# Fitting an antibody to a charged face of a YlxR family protein

How can an antibody grip a surface where lysines, arginines and glutamates sit beside hydrophobic side chains and exposed backbone? It must accommodate those charges while covering the nonpolar groups between them. This is the problem posed by our target, a YlxR family protein from Mesomycoplasma, and the binder is an antibody Fv.

Target sequence: MKNNKSYSRKCIFTGEILEIDKLLRFTKNKSNIVIFDKDKNLQGRGSYLKNDFEIVTKALDKKSFNRSFKMNISKENYEELRKEVILFYGKN

Starting Fv: VH: EVQLVESGGGLVQPGGSLRLSCAASGFTSDDFNMHWVRQAPGKGLEWVAYIRGDGIYTSYADSVKGRFTISADTSKNTAYLQMNSLRAEDTAVYYCARIDIDDDDDDVPVEPRGFSYWGQGTLVTVSS VL: DIQMTQSPSSLSASVGDRVTITCRASQSISKSLAWYQQKPGKAPKLLIYSASTLQSGVPSRFSGSRSGTDFTLTISSLQPEDFATYYCQQEYELPYTFGQGTKVEIK

Structure prediction before any mutation:
Amino acid sequence: MKNNKSYSRKCIFTGEILEIDKLLRFTKNKSNIVIFDKDKNLQGRGSYLKNDFEIVTKALDKKSFNRSFKMNISKENYEELRKEVILFYGKN
Amino acid sequence: EVQLVESGGGLVQPGGSLRLSCAASGFTSDDFNMHWVRQAPGKGLEWVAYIRGDGIYTSYADSVKGRFTISADTSKNTAYLQMNSLRAEDTAVYYCARIDIDDDDDDVPVEPRGFSYWGQGTLVTVSS
Amino acid sequence: DIQMTQSPSSLSASVGDRVTITCRASQSISKSLAWYQQKPGKAPKLLIYSASTLQSGVPSRFSGSRSGTDFTLTISSLQPEDFATYYCQQEYELPYTFGQGTKVEIK
Repeated sequence: MKNNKSYSRKCIFTGEILEIDKLLRFTKNKSNIVIFDKDKNLQGRGSYLKNDFEIVTKALDKKSFNRSFKMNISKENYEELRKEVILFYGKN
Repeated sequence: EVQLVESGGGLVQPGGSLRLSCAASGFTSDDFNMHWVRQAPGKGLEWVAYIRGDGIYTSYADSVKGRFTISADTSKNTAYLQMNSLRAEDTAVYYCARIDIDDDDDDVPVEPRGFSYWGQGTLVTVSS
Repeated sequence: DIQMTQSPSSLSASVGDRVTITCRASQSISKSLAWYQQKPGKAPKLLIYSASTLQSGVPSRFSGSRSGTDFTLTISSLQPEDFATYYCQQEYELPYTFGQGTKVEIK
């Protein structure tokens, strides 16, 4: 049973299997731009990271979405995601 | 078909060092992962360390942080455990173990799977 | 860290008996619990994962269940080959932790 009512996904950085409420969701839009899906309600293929500031930051530093979405994601896209992550966690 | 083989165990004095290896074969996923789990004589199981890939992410039990280093050579499908500053309480059979997550699609629901693969273990004895 | 409290530490039973082993998590772990069997001198063998899912090749007399943070391994009719020590393990979050073990001995 695929894409059924499972509530767990693999974190693309740590490899841990976590329930969806312990994960942040990112999706790639039709323009191949990775979007931080804060409310988990956007369409498209998802990629998940453990909801932990240090883990998300390391995943961005290592360009983890390139492997997950199987393409080169622009440096500008990663910089924007980093700003959104910092704001999401209330850090400056 | 699928096999994990530990090596490198032996007798070592307190404060000494030892390096364990875990060679994996028969796995089809390119998402390398490995755990080390140890068992002191007559005691229960204790998780020790985890590595993903060639070291992109590692995690350690508090009891070994700062003394043990897990690493991998994914081109050889082999994980290593470098054990430094060994203590008598590190005496144990050391197993490598692996979780079977062979779905490479990151947007696929998965369930917790447990350690479905184990090596036969290698004995480390720390004694003066 | 999540503590797993397993009971009993040992038990004696006869062939054909129904055996129940329990494991309690110190916090919610959802269904992220595995059960292992270990015979002397051997590596652990996975029996049950996701609290209640039987691993391939494991006899159907083994079953697992969950009620909140309480998990149960049941052997419906104990066989001579079931002499072993049984461990639970949470895989909800690192560091993974095991119960202390339950040694099952035949009378």

All structures and effects here are predicted, and none rests on measurement. Binder residues carry the label VH or VL, numbered sequentially along each chain; unlabelled residues are the target's. Each design is built on, and compared with, the best design so far.

## 1. VH Y57I and VH D107N

VH Y57 in CDR-H2 rests against F13, T14 and I55. VH D107 in CDR-H3 forms a salt bridge with R9, contacts R45, and hydrogen-bonds to Y48 and the G46 backbone. Are these substitutions expected to enhance or reduce affinity?

Prediction: They reduce it greatly. No reliable bound structure emerges, so the loss of the ring and of the charge cannot be weighed separately.

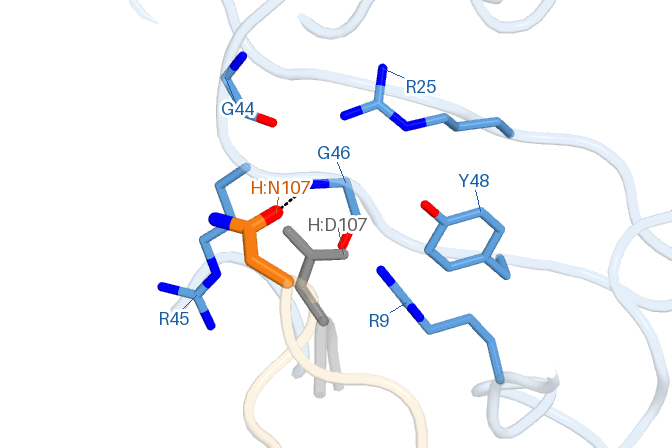
VH D107N near R9, R45, G46 and Y48, with the old side chain gray, the new one orange and target residues blue. In every panel, a dashed line is a polar contact in that particular model; the description keeps to bonds found in a majority of the models.

## 2. VH D106N and VH V110P

In CDR-H3, VH D106 touches I12 and hydrogen-bonds to S68. VH V110 contacts R9 and I17 and pairs backbones with S8. Does this design reduce predicted binding?

Prediction: Yes, severely. The asparagine only grazes R45, the S8 bond disappears, and neighbouring salt bridges to R9 and R45 break, although one forms with K10. Either substitution may unsettle the loop.

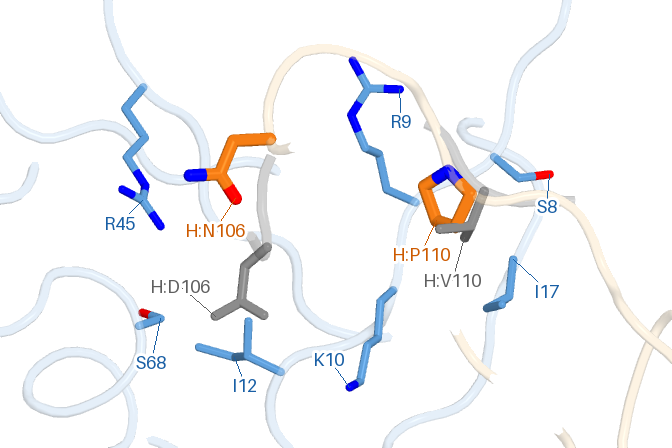
VH V110P and VH D106N near S8, R9, I12, I17, R45 and S68.

## 3. VH D106P

Does replacing only VH D106, the partner of I12 and S68, with proline strengthen predicted binding?

Prediction: No, it stays about the same. Proline leans on S68, while VH D30 gains a salt bridge with R67. An acid seems dispensable at this position.

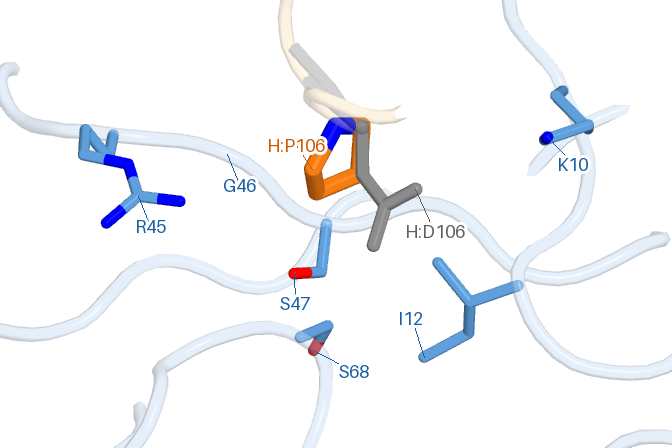
VH D106P near I12, R45 and S68.

## 4. VH V110R

VH V110 lies along S8, R9 and I17. Is arginine expected to enhance or reduce affinity?

Prediction: Neither. It keeps the S8 backbone bond and I17 contact, and adds a backbone bond to S6, perhaps offset by its positive charge approaching K10.

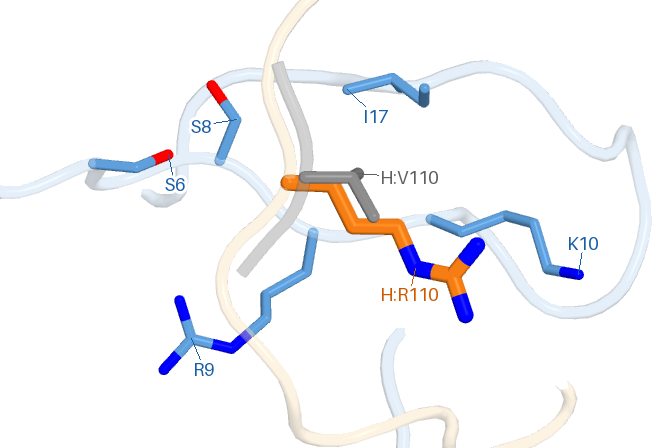
VH V110R near S6, S8, K10 and I17.

## 5. VH Y50D

VH Y50 in CDR-H2 hydrogen-bonds to the T14 backbone. Does aspartate reduce predicted binding?

Prediction: Yes, drastically, and the complex can no longer be modelled reliably. Aspartate probably cannot reach T14, and it leaves a charge where a ring stood.

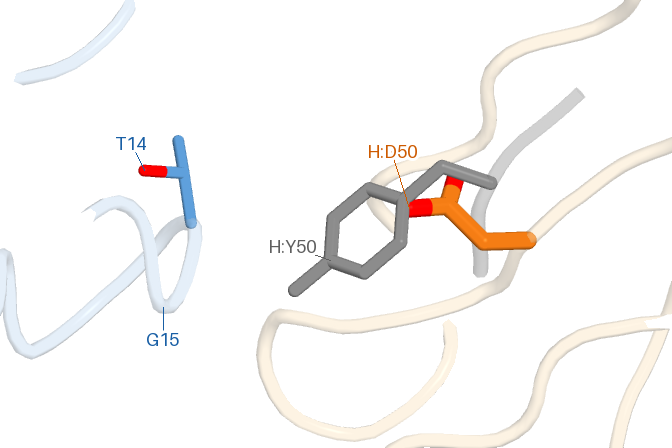
VH Y50D near T14 and G15.

## 6. VL Y96W

VL Y96 in CDR-L3 has no persistent target contact. Does a larger ring strengthen predicted binding?

Prediction: No, it barely changes. Tryptophan also fails to engage the target.

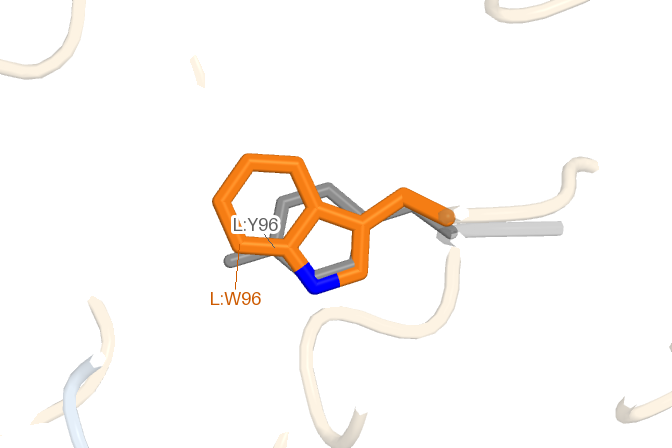
VL Y96W, with no target residue close enough to draw.

## 7. VH R52Y

VH R52 in CDR-H2 covers F13, T14 and G15, hydrogen-bonds to the I12 and F13 backbone, and lies near K10. Is tyrosine expected to enhance or reduce affinity?

Prediction: It enhances it, and this becomes the best design so far. The ring covers the same residues, and VH D31 gains a salt bridge with R67. Relieving repulsion from K10 plausibly outweighs the lost hydrogen bonds.

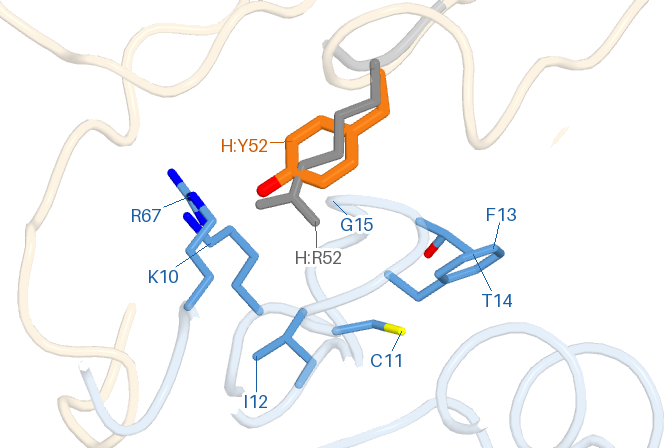
VH R52Y near K10, I12, F13, T14, G15 and R67.

## 8. VH D105L and VH P109S

In CDR-H3, VH D105 forms a salt bridge with R45, and VH P109 sits against R9. Do these substitutions reduce predicted binding?

Prediction: Yes. Both new residues merely brush the target, and VH D106 loses I12 and S68. The missing charge, a more flexible loop, or both could be responsible.

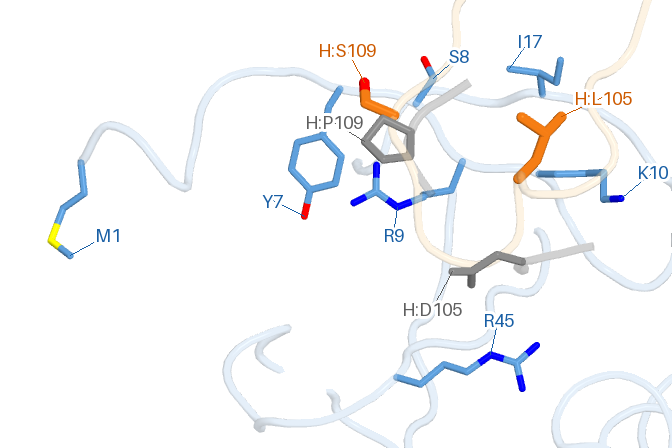
VH P109S and VH D105L near S8, R9, K10 and R45.

## 9. VH D107Y

VH D107 engages R9, R45, G46 and Y48. Does tyrosine strengthen predicted binding?

Prediction: No, it weakens. Tyrosine makes only a hydrogen bond to the R45 backbone, while VH D106 shifts toward R9 and G46 and other salt bridges break. A bulky neutral ring probably suits this basic niche poorly.

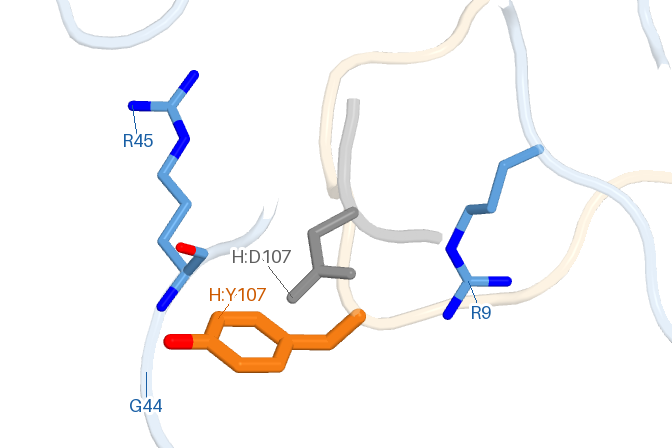
VH D107Y near R9, G44 and R45, with the old binder laid onto the new pose.

## 10. VL S30Y

VL S30 in CDR-L1 hydrogen-bonds to E19. Is tyrosine expected to enhance or reduce affinity?

Prediction: Neither. It lies against E19 and hydrogen-bonds to D21, but VH V110 loses its R9 contact. The exchange may simply balance out.

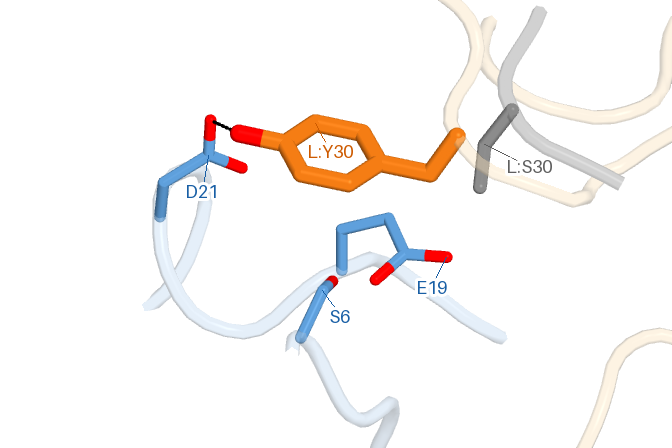
VL S30Y near E19 and D21.

## 11. VH D30H and VH R113Y

Neither VH D30 in CDR-H1 nor VH R113 in CDR-H3 touches the target consistently. Does changing both reduce predicted binding?

Prediction: Yes. Histidine skims R67, and tyrosine finds no lasting partner. The contacts do not explain the decline.

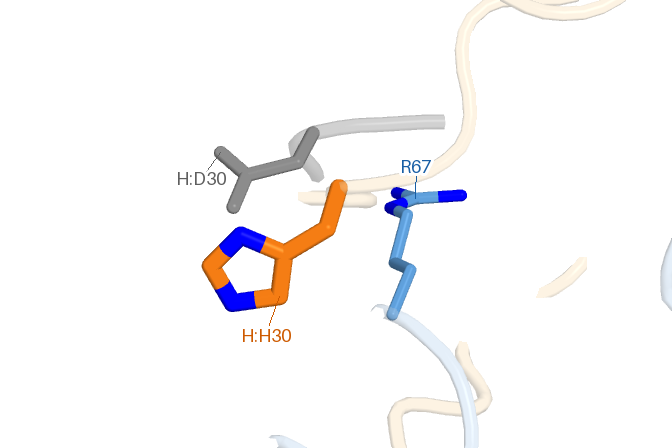
VH D30H near R67.

## 12. VH I56L and VH D106E

VH I56 in CDR-H2 touches F13 and K62, while VH D106 meets I12 and S68. Does this pair strengthen predicted binding?

Prediction: No, it stays level. Leucine keeps both contacts, and glutamate keeps the S68 bond but leaves I12. Similar chemistry appears sufficient.

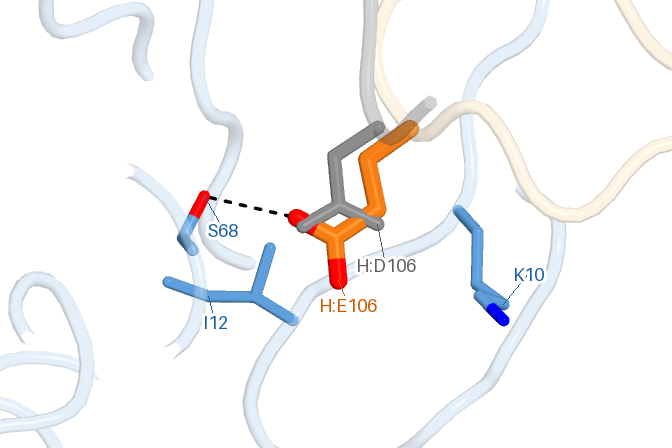
VH D106E near K10, I12 and S68.

## 13. VH I101N

VH I101 in CDR-H3 rests on I17. Is a polar replacement expected to enhance or reduce affinity?

Prediction: Neither. Asparagine only brushes K10 and G15, and VL E93 loses its salt bridge with K22. Neither lost contact seems essential.

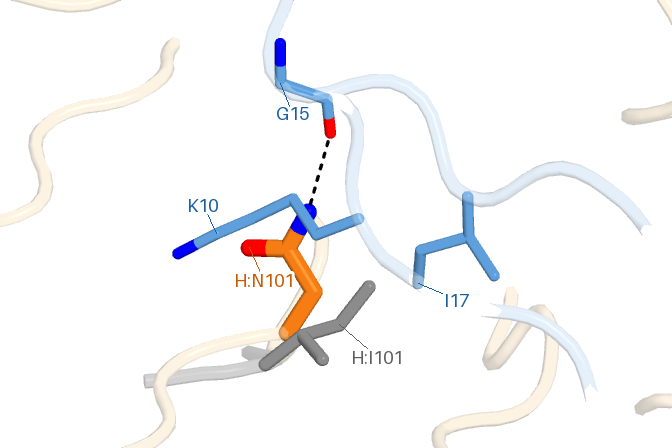
VH I101N near K10, G15 and I17.

## 14. VH V110P

VH V110 contacts R9 and I17 and bonds to the S8 backbone. Does proline alone reduce predicted binding?

Prediction: Yes. It still touches these residues, but the S8 bond goes, as do the loop's contacts with I12 and S68 and its salt bridge to R45. Proline lacks the backbone NH of valine and arginine and restricts the chain, which likely explains why it alone of the three fares poorly.

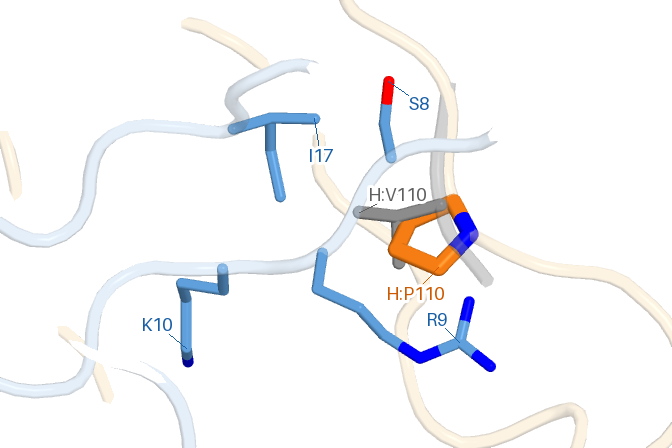
VH V110P near S8, R9 and I17.

## 15. VL K31R and VL T53S

VL K31 in CDR-L1 and VL T53 in CDR-L2 lack stable target contacts. Do these substitutions strengthen predicted binding?

Prediction: No, it is essentially unchanged. Neither replacement engages the target, and the VL E93 salt bridge with K22 lapses without evident cost.

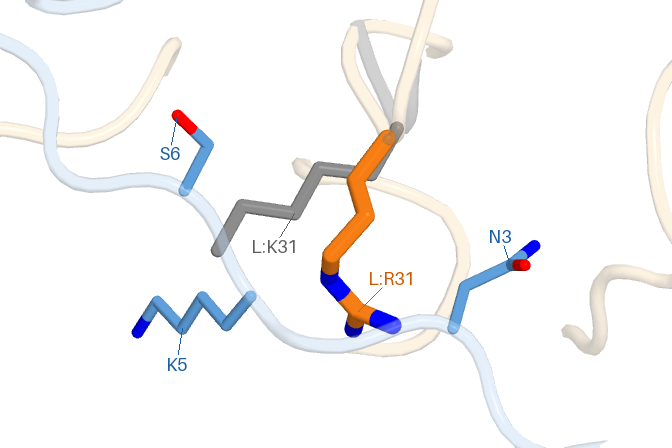
VL K31R near N3, K5 and S6.

## 16. VH D106P and VL S32F

VH D106 contacts I12 and S68, whereas VL S32 in CDR-L1 has no regular partner. Is this pair expected to enhance or reduce affinity?

Prediction: It enhances it, and both substitutions carry forward. Proline touches I12, and phenylalanine spreads over I17, L18 and E19, though salt bridges to R9 and K22 disappear. VH D106P alone was neutral in design 3, which points to the ring's new hydrophobic contact, but that comparison used an earlier background.

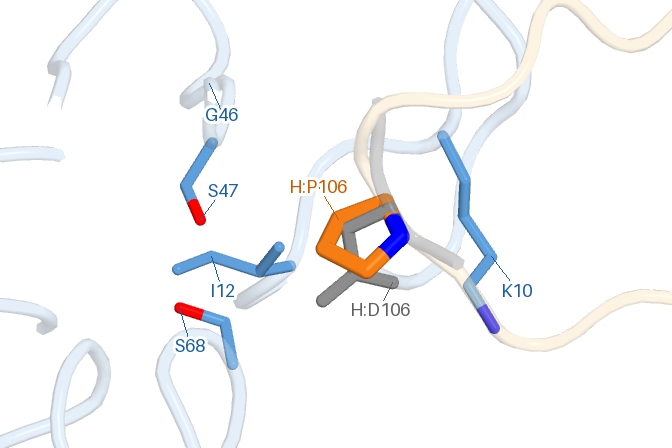
VH D106P near I12, G46 and S68.

## 17. VH I56D and VL E91S

VH I56 contacts F13 and K62, and VL E91 in CDR-L3 grazes I17. Does this design reduce predicted binding?

Prediction: No, binding holds. Aspartate keeps both contacts and forms a salt bridge with K62, serine still grazes I17, and VH D107 pairs with R25. The cost of shedding water may cancel the value of these charge pairs.

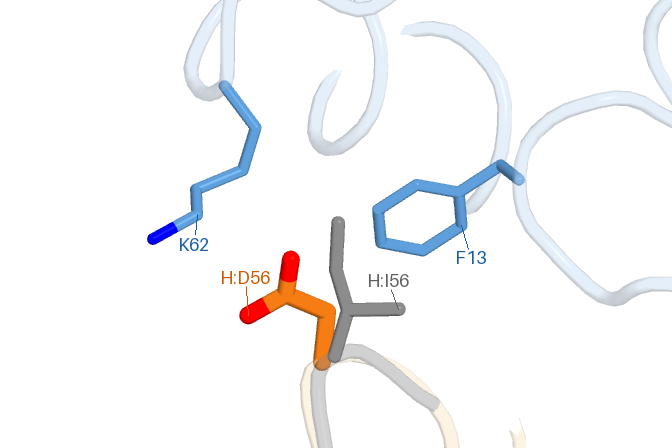
VH I56D near F13 and K62.

## 18. VH Y57V

VH Y57 spans F13, T14 and I55. Does valine strengthen predicted binding?

Prediction: No, it weakens, despite new polar contacts elsewhere with K10 and R25. Valine keeps F13 and T14 but misses I55. The ring's reach probably matters, which may also bear on the isoleucine in design 1.

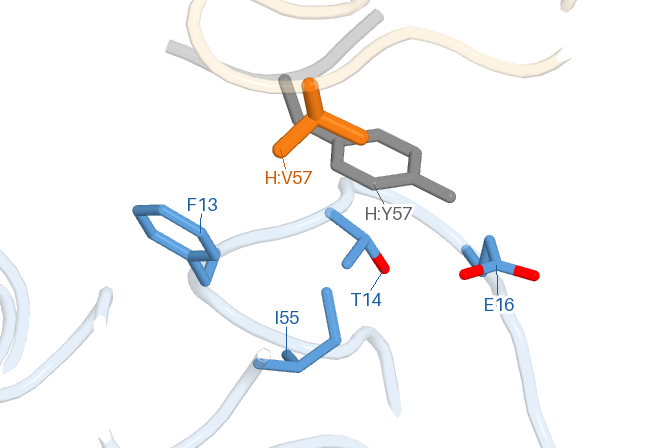
VH Y57V near F13, T14 and I55.

## What the target wants

The best overall is design 16, carrying VH R52Y, VH D106P and VL S32F. It is confidently modelled and predicted to bind better than the start.

Final Fv: VH: EVQLVESGGGLVQPGGSLRLSCAASGFTSDDFNMHWVRQAPGKGLEWVAYIYGDGIYTSYADSVKGRFTISADTSKNTAYLQMNSLRAEDTAVYYCARIDIDDDDPDVPVEPRGFSYWGQGTLVTVSS VL: DIQMTQSPSSLSASVGDRVTITCRASQSISKFLAWYQQKPGKAPKLLIYSASTLQSGVPSRFSGSRSGTDFTLTISSLQPEDFATYYCQQEYELPYTFGQGTKVEIK

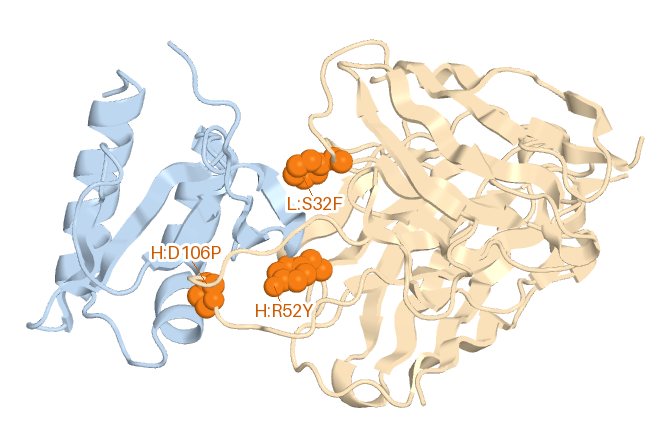
The final complex, with the target pale blue, the binder pale orange and side chains that differ from the start as orange spheres.

The predictions favor aromatic cover: tyrosines at VH 50, 52 and 57 around F13, T14 and G15, and probably phenylalanine at VL 32 over I17 to E19. In CDR-H3, they favor aspartate at VH 107 beside R45 and G46, and a residue at VH 110 that can pair backbones with S8. VH D105 and VH P109 are best kept, although they were only changed together. VH 56, 101 and 106 and VL 30 appear more tolerant.

The predictions argue against shrinking VH Y50 or VH Y57, placing proline at VH 110 or a ring at VH 107, and restoring the positive charge at VH 52 beside K10. Extra salt bridges are no guarantee of better computed binding, even on this highly charged surface.